Target, an MliC family protein from Alteromonadales: MKNTLIGILCGFSVLSCTSNVDDINTSKATKNTTFSCGEGGIVKAFYSVDGSQVALDVKLPMEQVDVKNVRLDQAISGSGARYINKEDRDVKYQWHTKADFALLDINPTSGKTISVSCSLN

Starting minibinder: SLMEEVLAAGVRLARAMMAYLDRNASEELKERFYDEVSGIVLDFMEEGGAEDPEKRRRFFERIIRSFASIVREQAERQ

Here is the predicted structure of the unmutated complex.
């Protein structure tokens, strides 16, 4: 808190808003997003422009998972952004993100469910 | 770390609750519980403070309340 609170008064200095041309520098709308998932795990998320889909590259060495281009569709969520593979598959994925954090669930029809928590690099 | 341990405990609890819902609730209510619990876990990760007993208690309490709400709604649908 001591961190940033003061700048909130933000506000009414309307002039500060005009420098948001920095959005062309795309720091906010990152196309390639990399998450660290502990134990050497990495998830790279590639979002569609409208945010309705994501492709995940998932590498979880401790779980012996190394898959690419797992395509998920956005699902309804009360908070954050949640993505699932809606099609009937042998493996169900859920990718749920909020702020700098994410949860990945991998649920095969046989075998144990893998649940890992991840944070934005 | 303690955060990892607390999160793992929350996940185990939620999985037991999901097993109950698999047998006793509509798919819609199961999906809603899944979404709510994922959000609770993400909120806890963002807030931090796993070493604070009150924050740990609140984390589990939120999960339990979410589950109870779903079970109540299922019962009301008869």
């Amino acid at each position: 808190m001591k961190n940033t609170l003061i700048g909130i008064l933000c506000g009414f200095s309307v002039l500060s808003c005009t420098s948001n041309v920095d959005d062309i520098n795309t720091s906010k709308a990152t196309k390639n997003t990399t998450f660290s998932c502990g134990e050497g795990g990495i998830v790279k998320a590639f979002y569609s422009v409208d945010g309705s889909q994501v492709a995940l590259d998932v590498k979880l060495p401790m779980e012996q998972v190394d898959v690419k281009n797992v395509r998920l569709d956005q699902a309804i969520s009360g908070s954050g952004a949640r993505y699932i593979n809606k099609e009937d598959r042998d493996v169900k994925y859920q990718w749920h993100t909020k702020a700098d954090f994410a949860l990945l669930d991998i649920n095969p029809t046989s075998g144990k469910t893998i649940s890992v928590s991840c944070s934005l690099n | 770390s303690l955060m990892e341990e607390v999160l793992a405990a929350g996940v185990r609890l939620a999985r037991a609750m999901m097993a109950y819902l698999d047998r006793n609730a509509s798919e819609e209510l199961k999906e809603r519980f899944y979404d709510e619990v994922s959000g609770i876990v993400l909120d806890f990760m963002e807030e931090g403070g796993a070493e604070d007993p009150e924050k740990r208690r609140r984390f589990f309490e939120r999960i339990i309340r979410s589950f109870a709400s779903i079970v109540r709604e299922q019962a009301e649908r008869q």

All structures and binding outcomes described here were predicted by computation, and none was measured.

## Trial 1

The starting design, as the first working design, received R15Y and M45Y. In binder helix 1, R15 grazed target T113, while M45 in helix 2 packed against target F101 and S117. The predicted effect was a looser hold on the target, and the pair was discarded.

The variant had no reliable bound pose, so its contacts were unknown. A rigid tyrosine ring may have fitted poorly where flexible methionine lay, although R15Y could also have contributed.

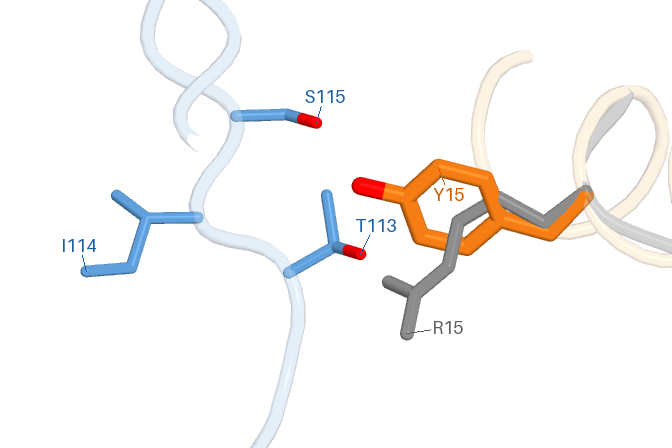
Binder mutation R15Y near target T113, I114 and S115, with the old side chain in gray, the new one in orange and target residues in blue. These views use one predicted model apiece and draw its polar contacts as dashes; the discussion ignores those that don't recur across predictions.

## Trial 2

L42M and E46D altered helix 2. Binder L42 lay against target H96, T97, K98, F101, A102 and L103 on the strands, and binder E46 rested on F101. Relative to the working design, the pair was predicted to be detrimental to binding and was not kept.

The complex could not be modelled with confidence. Methionine is hydrophobic but lacks leucine's branched shape, and the shorter aspartate may have fallen short of F101.

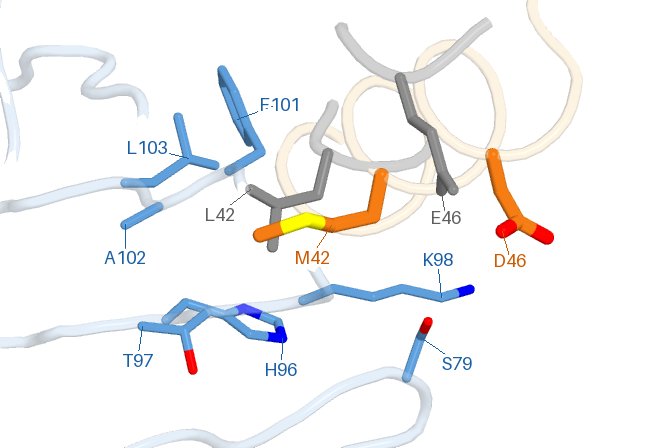
Binder mutations L42M and E46D beside target H96, K98, F101 and L103.

## Trial 3

L42E and E46S replaced the same binder residues, the leucine on the target's H96 to L103 stretch and the glutamate on F101. Predicted affinity moved downward, leaving the working design unchanged.

No dependable pose emerged. Placing a carboxylate against the target's nonpolar F101 and L103 would probably cost favorable interactions with water, and serine offers little packing surface.

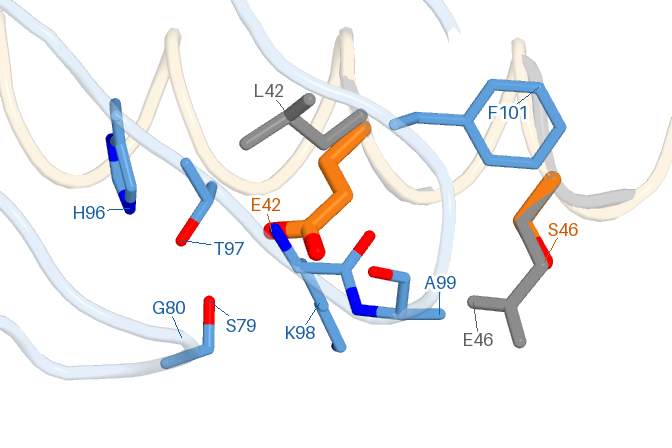
Binder mutations L42E and E46S near target H96, K98, A99 and F101.

## Trial 4

V41W and L42N changed adjacent binder residues that both touched target L103, with L42 also reaching H96 and F101. Modelled affinity was diminished against the working design, and neither mutation was retained.

The binder's placement was uncertain. Tryptophan may have been too bulky beside L103, or polar asparagine may have been a poor substitute for leucine in a largely nonpolar contact.

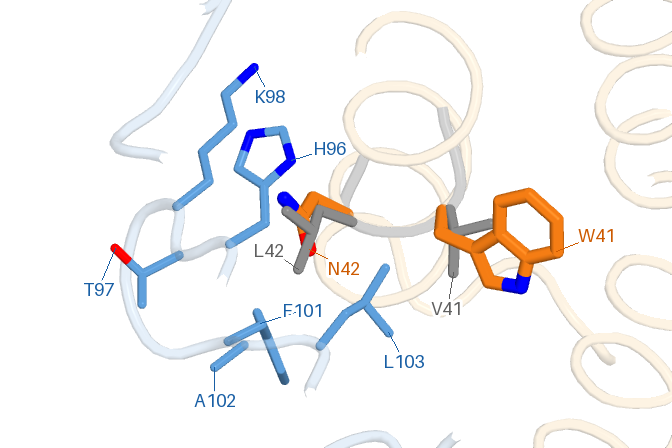
Binder mutations L42N and V41W with target H96, F101, A102 and L103.

## Trial 5

V11E and E31R involved both helices. Binder V11 lightly touched target S115, and binder E31 formed a salt bridge with target R82. The interface was predicted to become weaker, so the pair was set aside.

No trustworthy complex was obtained. Reversing the charge at position 31 would replace attraction to R82 with repulsion, a plausible cause that was not separated from V11E.

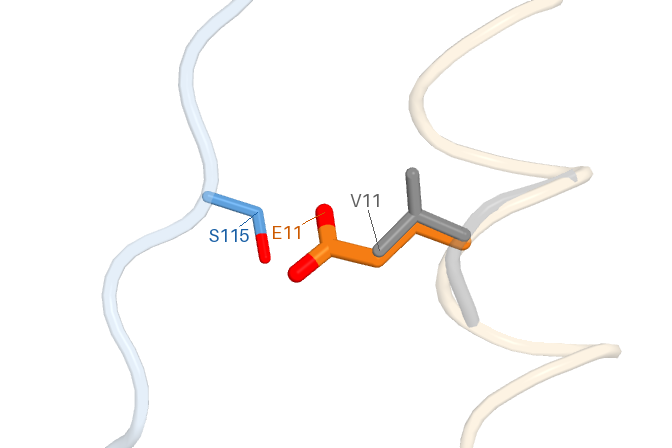
Binder mutation V11E next to target S115.

## Trial 6

D43E and E46D lengthened one acidic binder side chain and shortened another. D43 formed a salt bridge with target K98, and E46 lay on target F101. Predicted binding dropped, and the working design stood.

The model gave no clear binding arrangement. Both mutations preserved charge, which suggested that side-chain reach mattered at one or both positions.

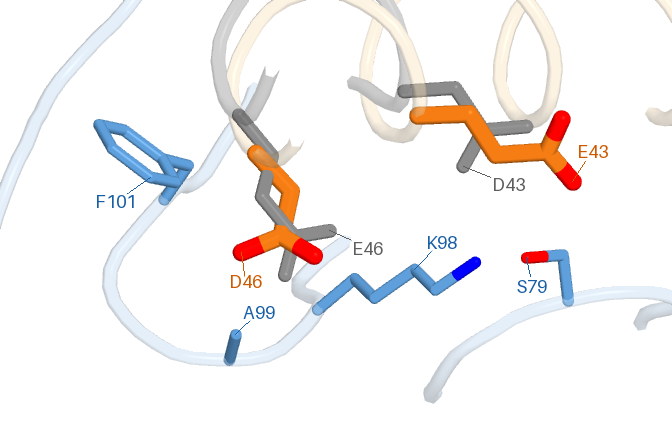
Binder mutations E46D and D43E near target S79, K98 and F101.

## Trial 7

The next mutations were S38L and M45N in helix 2. Binder S38 hydrogen-bonded to target Q94 and packed against H96, while M45 contacted target F101 and S117. The binder's computed hold loosened, and the mutations were dropped.

The variant lacked a credible pose. Leucine cannot make serine's side-chain hydrogen bond and needs more room, while asparagine lacks methionine's nonpolar reach. Either change could have accounted for the loss.

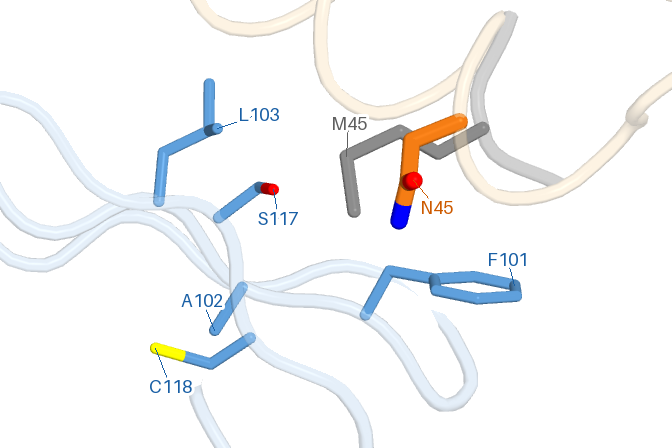
Binder mutation M45N facing target F101, L103 and S117.

## Trial 8

L42Q and D43Q placed glutamine at neighboring binder positions. L42 had packed across the target strands around F101, and D43 had paired with target K98. The combination was predicted to harm binding relative to the working design and was not adopted.

Its contacts could not be assigned. By inference, it brought a polar amide into a hydrophobic contact while removing the charge needed for the salt bridge.

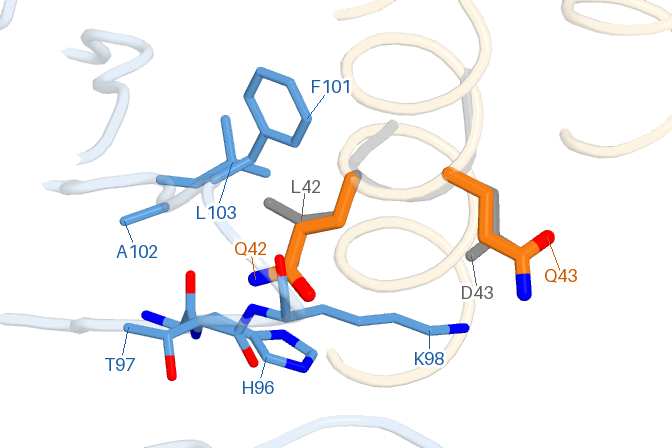
Binder mutations L42Q and D43Q with target H96, K98, F101 and L103.

## Trial 9

L42V and M45I replaced two hydrophobic binder residues that shared target F101, with M45 also touching S117. Computed affinity moved downward, and the working design was kept.

No bound pose was well supported, although both positions remained nonpolar. Valine and isoleucine branch close to the backbone, reach less far than the residues they replaced and favor helices less. Hydrophobicity alone therefore seemed insufficient here.

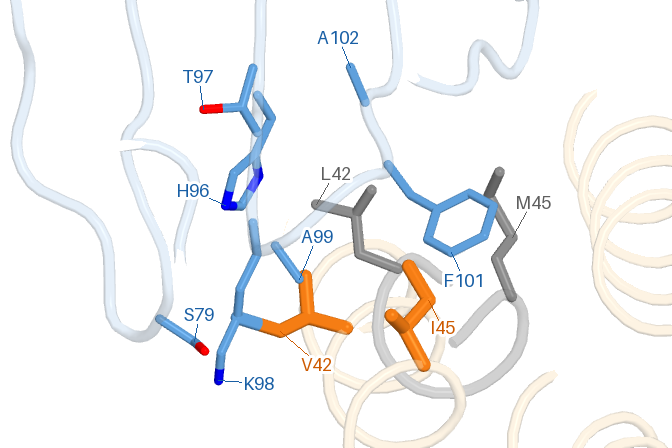
Binder mutations L42V and M45I near target H96, K98, F101 and A102.

## Trial 10

L7Y and R15D changed helix 1, where binder L7 and R15 made only glancing contact with target S117 and T113, respectively. Predicted affinity was lower than that of the working design, and the pair was discarded.

The complex was not reliably placed, and such marginal original contacts did not explain the loss. An effect on the binder's own fold was possible but not shown.

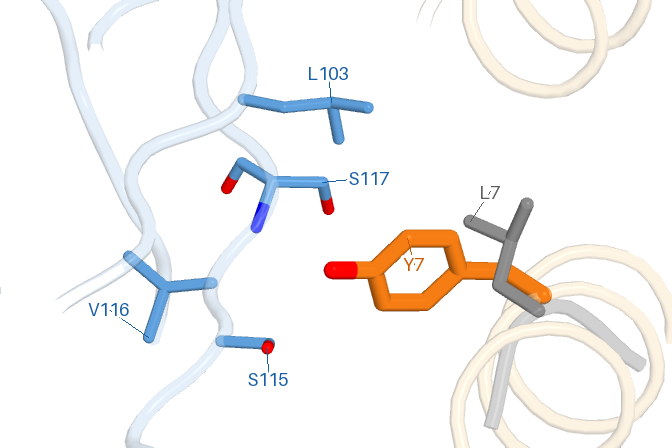
Binder mutation L7Y near target L103, S115 and S117.

## Trial 11

L7Q was combined with L42M. Binder L7 brushed target S117, whereas L42 sat against the target's H96 to L103 stretch. The modelled interface became weaker, so neither mutation was carried forward.

Again, no convincing pose was found. L42M had now accompanied a loss with two different partners, which pointed toward a preference for leucine's shape without isolating it.

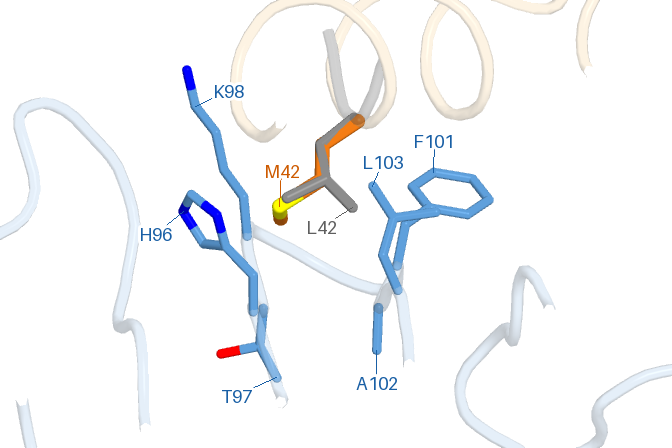
Binder mutation L42M against target H96, T97, F101 and L103.

## Trial 12

V11L and E46Q were applied together. Binder V11 barely reached target S115, and E46 packed against target F101. Predicted binding rose, and the variant became the working design.

L11 now packed against target L103, Q46 kept the F101 contact, and binder Y34 gained packing against target D105. The longer leucine may have extended the hydrophobic contact, while glutamine preserved glutamate's length without holding a charge beside an aromatic ring. Their individual contributions were not resolved.

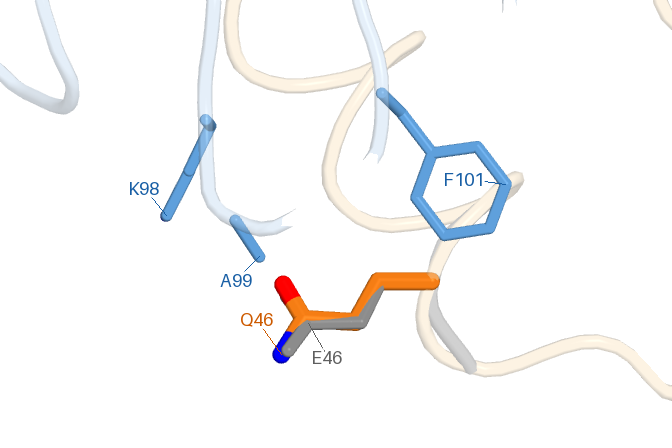
Binder mutation E46Q beside target K98, A99 and F101.

## Trial 13

L11E and Y34E were made in the new working design. Binder L11 contacted target L103, while Y34 in helix 2 packed against target Q94 and D105 and hydrogen-bonded to D105. The predicted hold was neither appreciably tighter nor looser, and the working design remained.

E11 lay against target S115, and E34 formed a salt bridge with target K92 while still touching Q94. The new charge pair may have offset the lost contacts, or those contacts may have contributed little. Glutamate's tolerance at position 11 here also made E31R the likelier cause of the loss in trial 5.

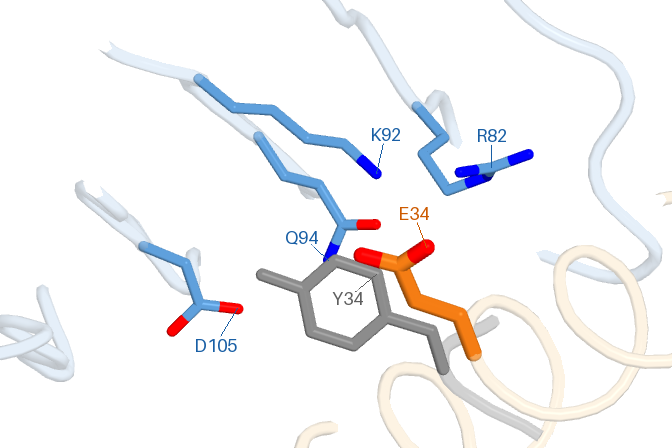
Binder mutation Y34E among target R82, K92, Q94 and D105.

## Trial 14

L11A and E31A shortened the binder side chains that packed against target L103 and formed a salt bridge with target R82, respectively. The pair was predicted to be strongly detrimental to binding and was not kept.

No reliable pose remained. Alanine could supply neither leucine's reach nor glutamate's charge. Because position 11 had tolerated a very different residue, loss of the R82 salt bridge was the more likely cause, though this remained an inference.

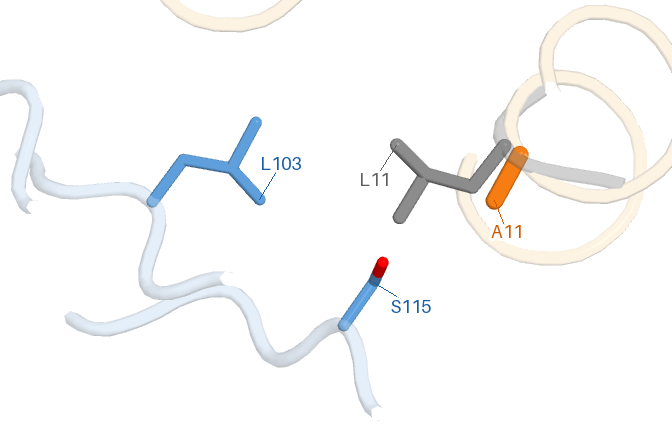
Binder mutation L11A near target L103 and S115.

## Trial 15

V41T and Q46T introduced threonine into helix 2, where binder V41 packed against target L103 and Q46 against target F101. Predicted affinity barely moved, and the working design was not replaced.

T41 maintained the L103 contact, probably because threonine resembles valine in shape. T46 only skimmed target K98, A99 and F101, while binder D43 gained a hydrogen bond to target S79. Close packing at position 46 thus appeared dispensable in this setting, or was compensated.

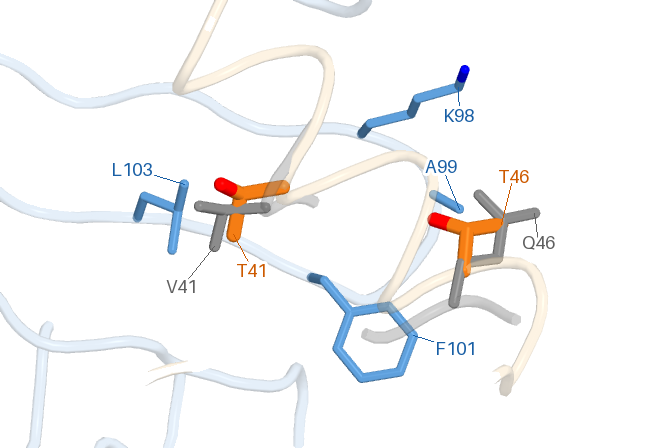
Binder mutations Q46T and V41T with target K98, A99, F101 and L103.

## Trial 16

Y34A and V41I were introduced together. Binder Y34 lay against target Q94 and D105, hydrogen-bonding to the latter, and V41 contacted target L103. Computed affinity was greatly improved over the working design, and both mutations were retained.

A34 only grazed target R82 and Q94, I41 packed against L103, and binder K30 came close to the like-charged target K92. These contacts did not readily explain so large a gain. Isoleucine may have filled the space at L103 more fully, or removing the tyrosine may have let the helix settle better against the target.

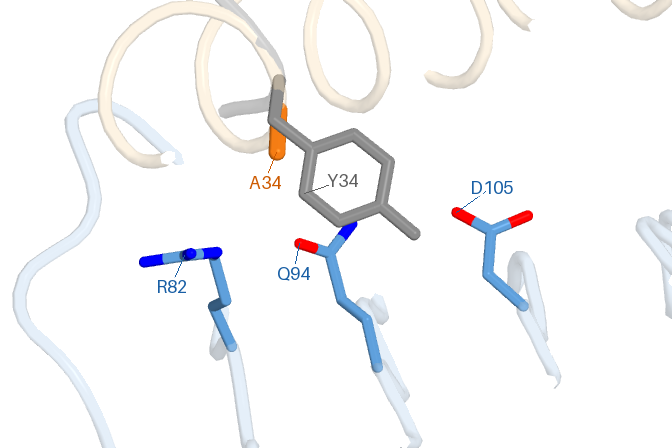
Binder mutation Y34A near target R82, Q94 and D105.

## Final design and target preferences

The best design overall came from trial 16 and carried V11L, Y34A, V41I and E46Q. It was predicted to bind far better than the starting design, with a confidently modelled interface.

Final sequence: SLMEEVLAAGLRLARAMMAYLDRNASEELKERFADEVSGIILDFMQEGGAEDPEKRRRFFERIIRSFASIVREQAERQ

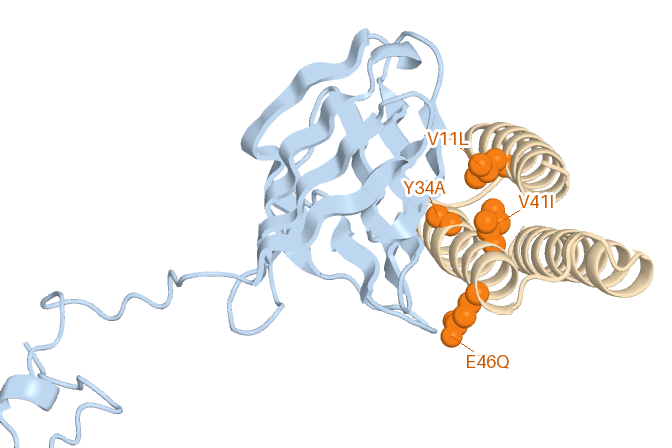
The final complex, with the target in pale blue, the binder in pale orange and side chains that differ from the start as orange spheres.

The predictions favored an interface carried by binder helix 2, with a nonpolar center: leucine at position 42 across the target's H96 to L103 stretch, methionine at 45 on F101 and S117, and a medium-sized branched residue such as isoleucine at 41 on L103. Around it lay binder E31 paired with target R82, D43 paired with K98, S38 hydrogen-bonded to Q94, and the untested D35 hydrogen-bonded to target S77 and the G78 backbone.

Other positions were more permissive. The best design had a small residue at binder position 34 and a neutral amide at 46. Helix 1 contributed peripheral packing, with L11 finally resting on target S115 and R15 on T113.

The predictions argued against replacing binder L42 or M45, even with other hydrophobic residues, and against removing or reversing the charge of E31. Variants that altered R15, S38 or D43, replaced L7, or placed tryptophan at 41 also fared worse. Because every mutation was tested in a pair, these preferences remained inferences rather than isolated effects.